A binder for this site on the IIA component of a glucose-subfamily phosphotransferase system (PTS) from Bacillota faces a mixed chemical problem. Hydrophobic side chains on the target's strands lie beside loops rich in aspartate, so covering the nonpolar surface risks stripping water from charged groups and backbone that then need new partners. The binder here is a 121-residue nanobody.

Target sequence: MIKIFKSLKNNQKNTNNVYAVVNGVSFNLEYVDDNVFSKKVMGEGVAIVPTSSEVCAPCAGVLTTLFPTGHAFGITRDDGVEILVHIGLDTVNLKGKGFTILKKKNQKVGAGEKIIKLDLNYLRNENIDYTIMIVFLDTKGKTLKLEKYGKVTAGKSIITVM

Starting nanobody: QVQLQESGGGLVQPGGSLRLSCAASGGLAGVLPMSWVRQAPGEGREWVSSIFLPVDITFYADSVKGRFTIARDNVKNTLYLLMDSLKSDDTAVYYCAKRAKDPFGIPYYHWGQGTQVTVSS

Co-folded model of the target and the binder:
């Protein structure tokens, strides 16, 4: 029984797990300097201050949303859970500067696959708040378990189990 | 009304040290980043260091890494820049800055008035 489950789930990490999208430090979404995120208007989530420049997929799924500016993307899991990854605050106003898109809309991706590359030097010189928000837009009624905040590694650290 | 006020600048010898302070009325305003930025005569503004509150993750420009330390004191609502091993190239007006929004939600930086640092023999 257990070996059969392990064999069937050996594809692209455990589908219940949602991973950090960047190396950095995670913290409670309530501390983000934007009320849409901090008051959880769009849903529960986790914030990460990045220390690395490559933003990866938090889980396996389809890139159902990919903004042409590269400041945000959305992944829909096979179970219908929808996750938004929003890079920085007010970053749509950069009109794509500082973001390089590495994938195509509607592409199937696995957890840890690189989606967006950041120019952190540009963002710092422009004094942008480049905090990344991971927001669960549609949980499909699943129970969220937020993991411990702190240091995270892209594609390895679990931020949420659902 | 300016919410940020820098102090602690002055004249110092090469290799010397200074501590800059940024008093933030209303506290060290939420999360953010908060930053130190400098401007040498005839040059544009150069980012020096940032801290992301409340998690206290710090970042430094390559030109100051290992010599400068950004820090905060929540009791005094003050951001610091501890500058060691100062060089003539560090001569500039130093500003602290934070991100803000106007009443229409347009982001802008709120700057202090600056404090002069002069490194000369």
């Amino acid at each position: 029984m257990i070996k059969i489950f392990k064999s069937l789930k050996n594809n692209q990490k455990n589908t219940n797990n949602v991973y950090a999208v960047v190396n950095g430090v995670s913290f409670n979404l309530e501390y983000v300097d934007d009320n849409v995120f901090s008051k959880k208007v769009m849903g529960e989530g986790v914030a990460i201050v990045p220390t690395s420049s490559e933003v990866c997929a938090p889980c396996a799924g389809v890139l159902t949303t990919l903004f042409p500016t590269g400041h945000a993307f959305g992944i829909t899991r096979d179970d219908g859970v929808e996750i938004l990854v929003h890079i920085g605050l007010d970053t749509v106003n950069l009109k794509g500067k500082g973001f390089t898109i590495l994938k195509k809309k509607n592409q199937k991706v696995g957890a840890g696959e690189k989606i967006i590359k950041l120019d952190l030097n540009y963002l710092r010189n422009e004094n942008i708040d480049y905090t990344i928000m991971i927001v669960f837009l549609d949980t499909k009624g699943k129970t969220l378990k937020l993991e411990k905040y702190g240091k995270v590694t892209a594609g390895k650290s679990i931020i949420t189990v659902m | 009304q300016v919410q940020l006020q820098e102090s602690g600048g002055g004249l110092v010898q090469p290799g010397g040290s200074l501590r800059l302070s940024c008093a933030a009325s209303g506290g060290l305003a939420g999360v953010l980043p908060m930053s130190w930025v400098r401007q040498a005569p005839g040059e544009g503004r150069e980012w020096v260091s940032s801290i992301f509150l409340p998690v206290d993750i710090t970042f430094y420009a390559d030109s100051v890494k290992g010599r400068f330390t950004i820090a905060r004191d929540n009791v005094k609502n003050t951001l610091y820049l501890l500058m060691d091993s100062l060089k003539s190239d560090d001569t500039a007006v130093y500003y602290c800055a934070k991100r803000a929004k106007d009443p229409f939600g347009i982001p802008y930086y709120h700057w202090g008035q600056g404090t002069q640092v002069t490194v000369s023999s």

All structures and binding effects below are computed, not measured. Residues are numbered sequentially along each chain, without an antibody numbering scheme. Each mutant is built on, and compared with, the working design, meaning the best sequence so far.

## Mutant 1: F52L/Y109S

The sequence containing F52L/Y109S is predicted to bind far more loosely than the start. Binder Phe52, in CDR2, rests against target Val49 and Tyr130, while Tyr109, in CDR3, lies on target Asn127 and hydrogen-bonds to its backbone. The mutant cannot be placed reliably on the target. Removing both rings plausibly costs too much packing, though their shares cannot be separated.

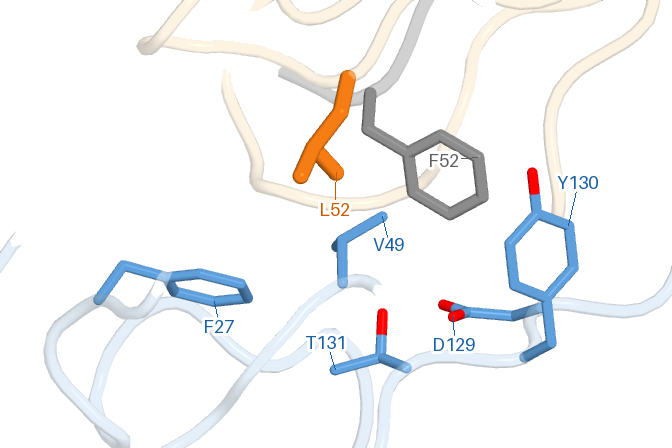
F52L is shown near target Val49 and Tyr130, with the old side chain gray, the new one orange and target residues blue. Throughout, dashed lines are the polar contacts of just the one model drawn; the description keeps to bonds found in a majority of the models.

## Mutant 2: F52M/V55M

After F52M/V55M, the binder is expected to show a large loss in affinity. Binder Val55 normally meets target Phe27, extending the hydrophobic patch around binder Phe52. Methionine is also nonpolar, but its flexible chain may substitute poorly for a flat ring or a compact branch. No dependable complex emerges to test that idea.

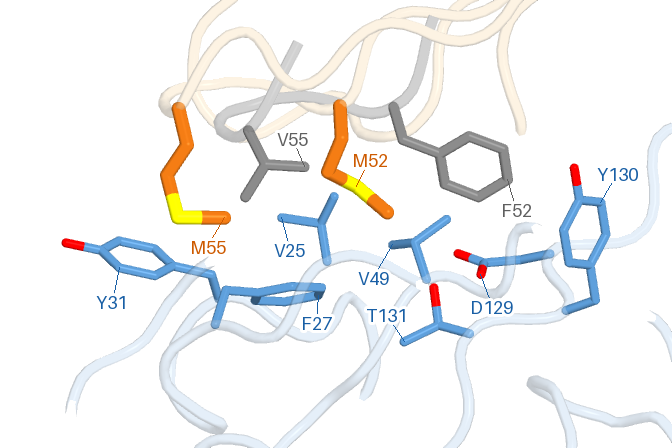
F52M/V55M is shown with target Val25, Phe27, Val49 and Tyr130.

## Mutant 3: F52Y

Introducing F52Y leaves predicted affinity about unchanged. Tyrosine keeps the ring and adds a hydroxyl. It still touches target Val49, but no longer Tyr130, and the hydroxyl finds no hydrogen-bond partner on the target. The start remains the working design.

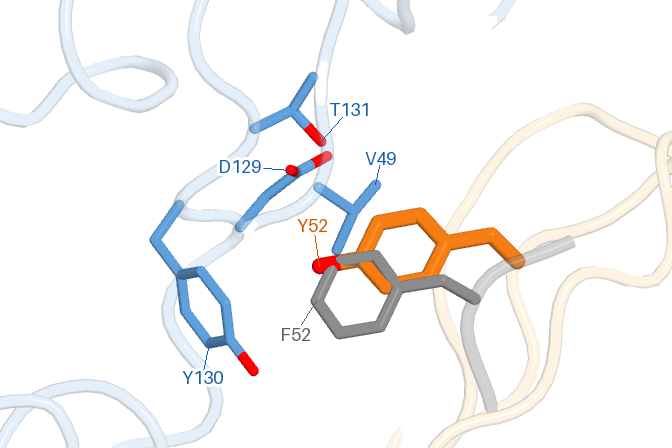
F52Y is shown beside target Val49, Asp129 and Tyr130.

## Mutant 4: L32V/Y109H

In the modelling, L32V/Y109H appears to compromise binding. Binder Leu32, in CDR1, only grazes target Asp33 and Asp129, whereas binder Tyr109 engages target Asn127. Both replacements are smaller, but without a trustworthy structure for the mutant, the contacts cannot say which matters.

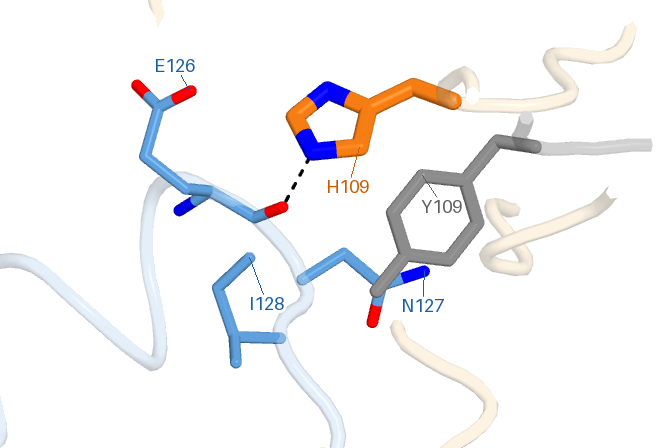
Y109H is shown near target Glu126, Asn127 and Ile128.

## Mutant 5: F59D/R99G

For F59D/R99G, the computed verdict is a large loss. Binder Phe59, in CDR2, covers target Val49, Thr51 and Arg124. Arg99, in CDR3, forms salt bridges with target Asp33 and Asp90 and leans on Leu89. The mutant's placement is uncertain, but chemistry suggests trouble at both positions: a carboxylate replaces a packing ring, and a positive charge disappears opposite acidic loops.

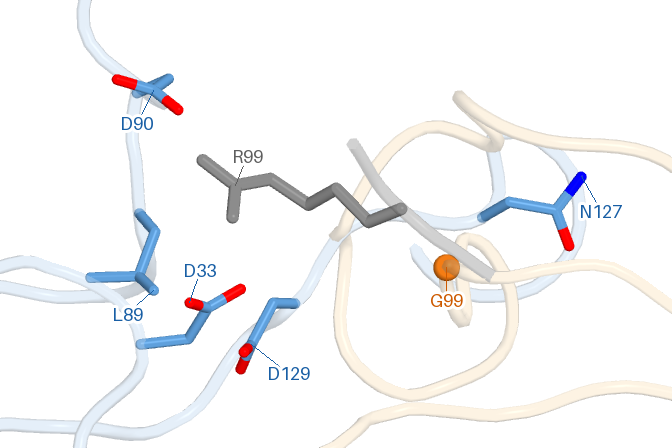
R99G is laid onto the earlier design's pose, near target Asp33, Leu89 and Asp90.

## Mutant 6: L32S/I57L

The sequence containing L32S/I57L is predicted to bind far more tightly and becomes the working design. Binder Ser32, like the leucine before it, only brushes target Asp33 and Asp129, but a small polar group probably suits those carboxylates better. Leu57, in CDR2, retains isoleucine's contacts with target Val25 and Val49 and adds Thr51.

Nearby, binder Phe52, Pro54 and Val55 gain contacts with target Asp129, Phe27 and Val25, respectively. The benefit may therefore come from CDR2 seating better as a whole, and neither mutation can claim it alone.

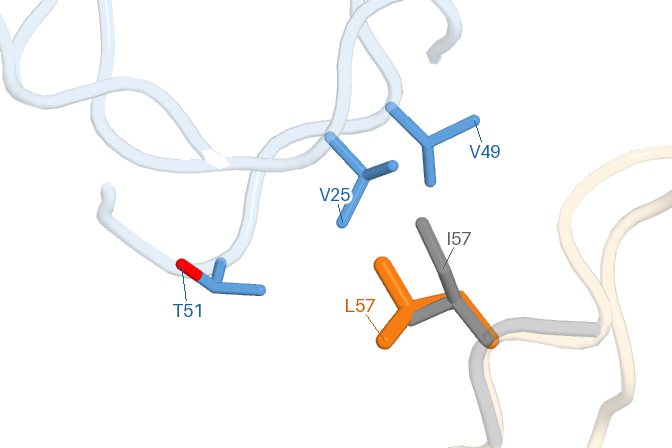
I57L is shown with target Val25, Val49 and Thr51.

## Mutant 7: P33Q

After P33Q, the binder is expected to gain affinity, and the mutation is carried forward. Glutamine at this CDR1 position lies against target Asp129, just as proline does. The differences are elsewhere: binder Ser32 now contacts target Asp33 and hydrogen-bonds to Asp129, and binder Arg99 bonds to the backbone of target Asp33. Removing proline's constraint may let the loop settle into these polar interactions, apparently outweighing binder Leu57's lost contacts with target Val25 and Thr51.

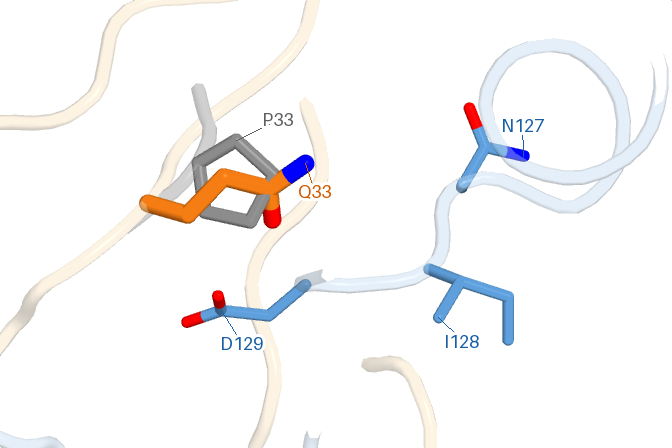
P33Q is shown beside target Asn127, Ile128 and Asp129.

## Mutant 8: S32N/L57E

Introducing S32N/L57E sharply decreases predicted affinity. Binder Asn32 keeps serine's hydrogen bond to target Asp129 and also bonds to Thr131, which looks harmless locally. Binder Glu57, however, trades leucine's contact with target Val49 for Val25, setting a charge against nonpolar surface. That is a plausible cost, although this pair does not isolate it. Binder Arg99 also loses a salt bridge to target Asp34, and CDR2 packing thins.

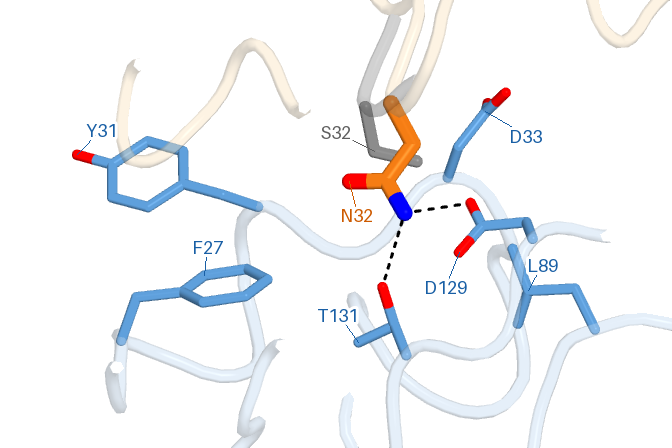
S32N is shown among target Asp33, Asp129 and Thr131.

## Mutant 9: K101R

By prediction, K101R appears neutral and is not kept. Binder Lys101, in CDR3, already pairs with target Asp34, and arginine reaches Asp90 as well. The added salt bridge brings no evident benefit, perhaps because it only repays the cost of displacing water.

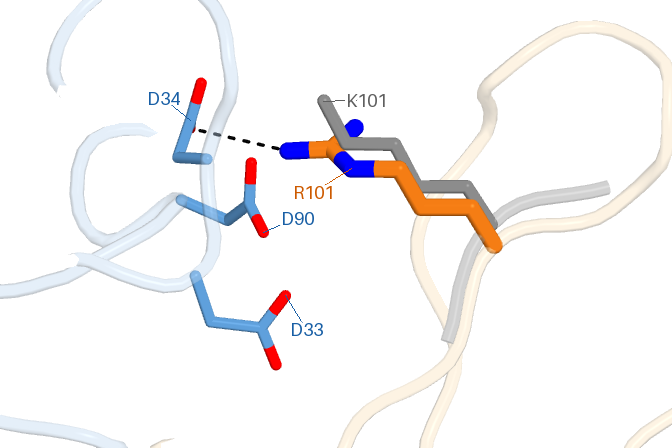
K101R is shown near target Asp33, Asp34 and Asp90.

## Mutant 10: S35N

For S35N, the computed verdict is neutral, so serine stays. Binder Ser35, in CDR1, scarcely reaches target Asn127, and asparagine makes no lasting target contact. Binder Gln33 gains a hydrogen bond to the backbone of target Ile128, while binder Trp47, Phe52 and Tyr109 each shed some packing. These shifts may roughly cancel.

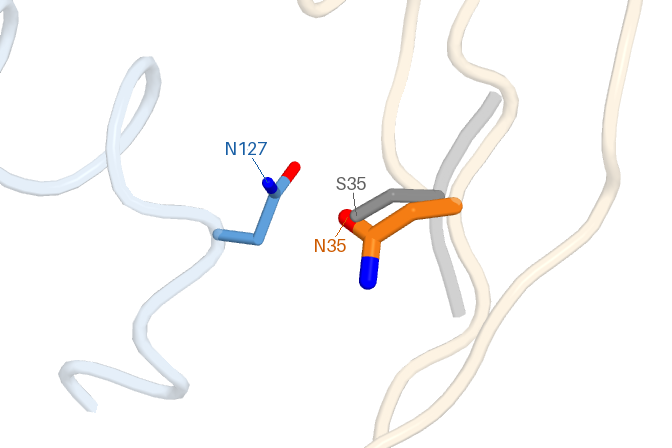
S35N is shown with target Asn127.

## Mutant 11: S32M/K101L

The sequence containing S32M/K101L is predicted to bind far more loosely. Binder Met32 reaches target Phe27 and Thr131 but gives up serine's hydrogen bond to Asp129. Binder Leu101 forfeits lysine's salt bridge to target Asp34 and finds no stable substitute. Both mutations thus withdraw partners from aspartates. Binder Pro54 also leaves target Phe27 and Tyr31, possibly displaced by the bulky methionine.

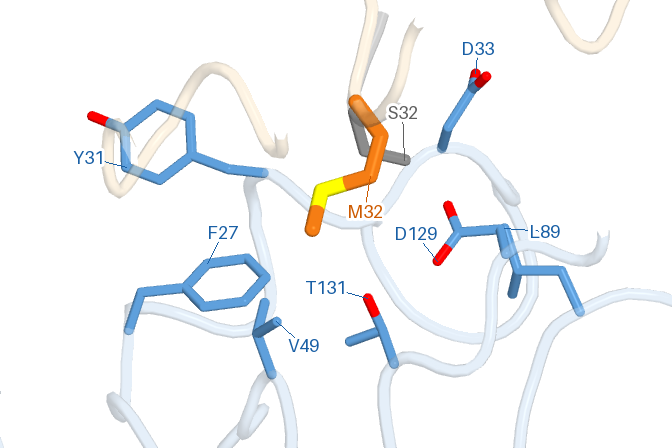
S32M is shown among target Phe27, Asp33, Asp129 and Thr131.

## Mutant 12: Q33S/P54M

After Q33S/P54M, the binder is expected to lose affinity relative to the working design. The shorter Ser33 of the binder hardly reaches target Asp129, where glutamine sits snugly, and binder Phe52 also loses touch with that aspartate. Binder Met54 preserves proline's contacts with target Phe27 and Tyr31. Reduced packing, a more flexible CDR2, or both could be responsible.

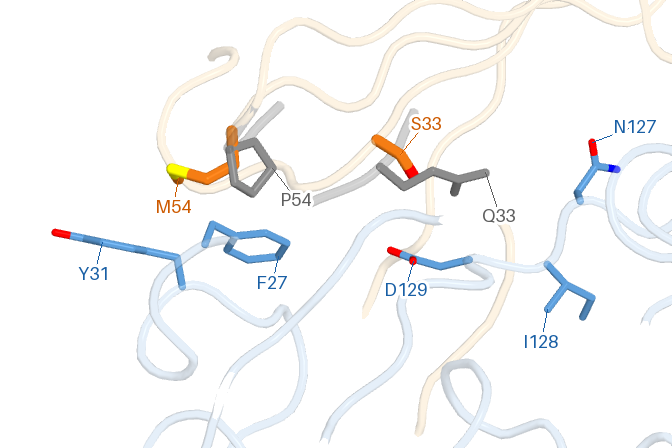
Q33S/P54M is shown with target Phe27, Tyr31 and Asp129.

## Mutant 13: Q33M/F59W

Introducing Q33M/F59W greatly decreases predicted affinity. Methionine removes a polar amide beside target Asp129, and tryptophan may be too large for phenylalanine's place against target Val49 and Arg124. Both explanations are tentative, because the modelling settles on no convincing arrangement for this mutant.

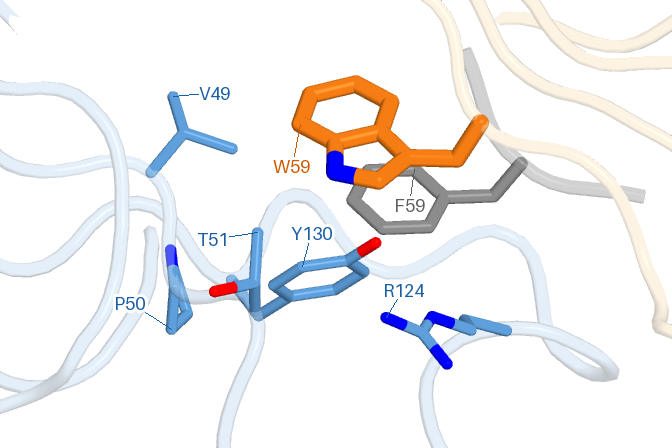
F59W is shown near target Val49, Thr51, Arg124 and Tyr130.

## Mutant 14: F52Y/Y109H

In the modelling, F52Y/Y109H appears to boost binding, and both mutations join the working design. Binder Tyr52 retains phenylalanine's packing against target Val49, Asp129 and Tyr130, and now hydrogen-bonds to the backbone of Ile128 and Tyr130. Binder His109 keeps tyrosine's hold on target Asn127 while releasing Ile128 and Asp129. Binder Gln33 also bonds to the backbone of target Ile128, and binder Phe59 reaches target Tyr130.

On the starting sequence, F52Y alone is predicted to be neutral, and Y109H belongs to a losing pair. The intervening mutations, or His109 itself, may position the hydroxyl to find backbone partners. A mutation's value can depend on its background.

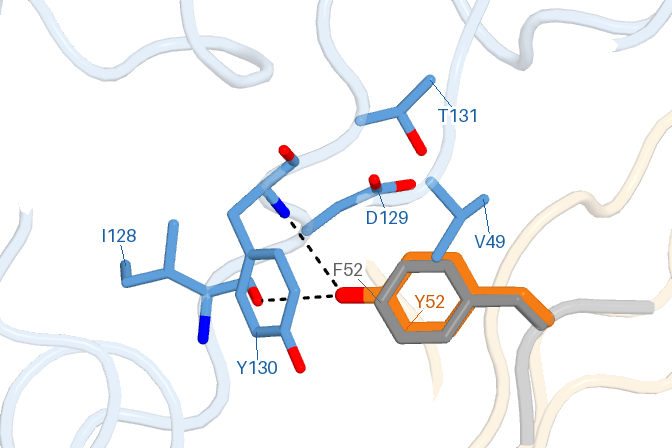
F52Y is shown with target Val49, Ile128, Asp129 and Tyr130.

## Mutant 15: G30R/S35D

For G30R/S35D, the computed verdict is a loss, and neither mutation is kept. Binder Gly30, in CDR1, only skims target Asp33, whereas arginine forms a salt bridge with it, touches target Tyr31 and hydrogen-bonds to target Asn35. Binder Asp35 maintains the hydrogen bond that serine now makes to target Asn127.

Despite these contacts, the existing network suffers. Binder Ser32 loses its bond to target Asp129, and binder Gln33 and Tyr52 lose theirs to the backbone of target Ile128, with the glutamine switching to that of Asp129. This disruption, or the extra carboxylate near an acidic surface, may outweigh the gains.

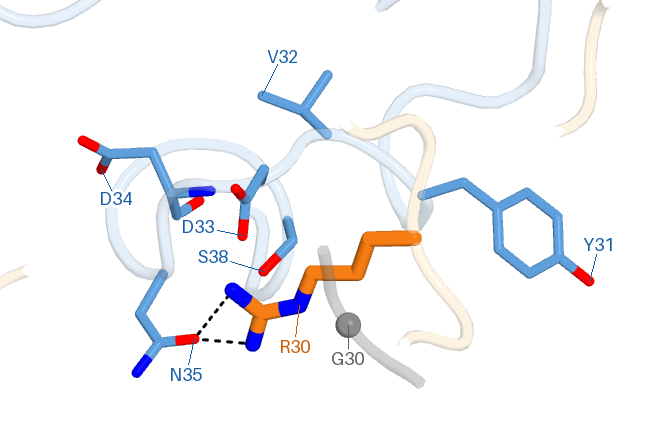
G30R is shown near target Tyr31, Asp33 and Asn35.

## What the target asks of a binder

The best design overall is mutant 14, which carries L32S/P33Q/F52Y/I57L/Y109H. It is predicted to bind far better than the start, with a confidently modelled interface.

Final nanobody: QVQLQESGGGLVQPGGSLRLSCAASGGLAGVSQMSWVRQAPGEGREWVSSIYLPVDLTFYADSVKGRFTIARDNVKNTLYLLMDSLKSDDTAVYYCAKRAKDPFGIPYHHWGQGTQVTVSS

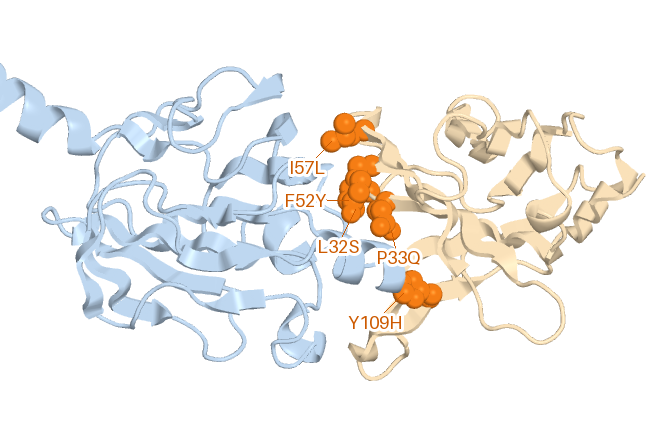
The whole final complex shows the target in pale blue and the binder in pale orange, with side chains that differ from the start as orange spheres.

The predictions favor a nonpolar CDR2 face, with binder Pro54, Val55, Leu57 and Phe59 covering target Val25, Phe27, Tyr31 and Val49, and framework Trp47 resting on target Arg124 and Asn125. Binder position 52 favors an aromatic ring, with tyrosine preferred where it can reach the target's backbone.

Opposite the acidic loops, they favor polar partners: a small serine at binder position 32, glutamine at 33, and positive charges at 99 and 101, where the latter can be lysine or arginine. At binder position 109, tyrosine or histidine supplies a ring that can hydrogen-bond to the backbone of target Asn127.

The predictions disfavor acids at binder positions 57 and 59, bulk at 32, loss of the ring at 52, and removal of the CDR3 positive charges, although each of these warnings rests on paired mutations. They also caution against adding peripheral contacts at the expense of the hydrogen bonds around target Ile128 and Asp129.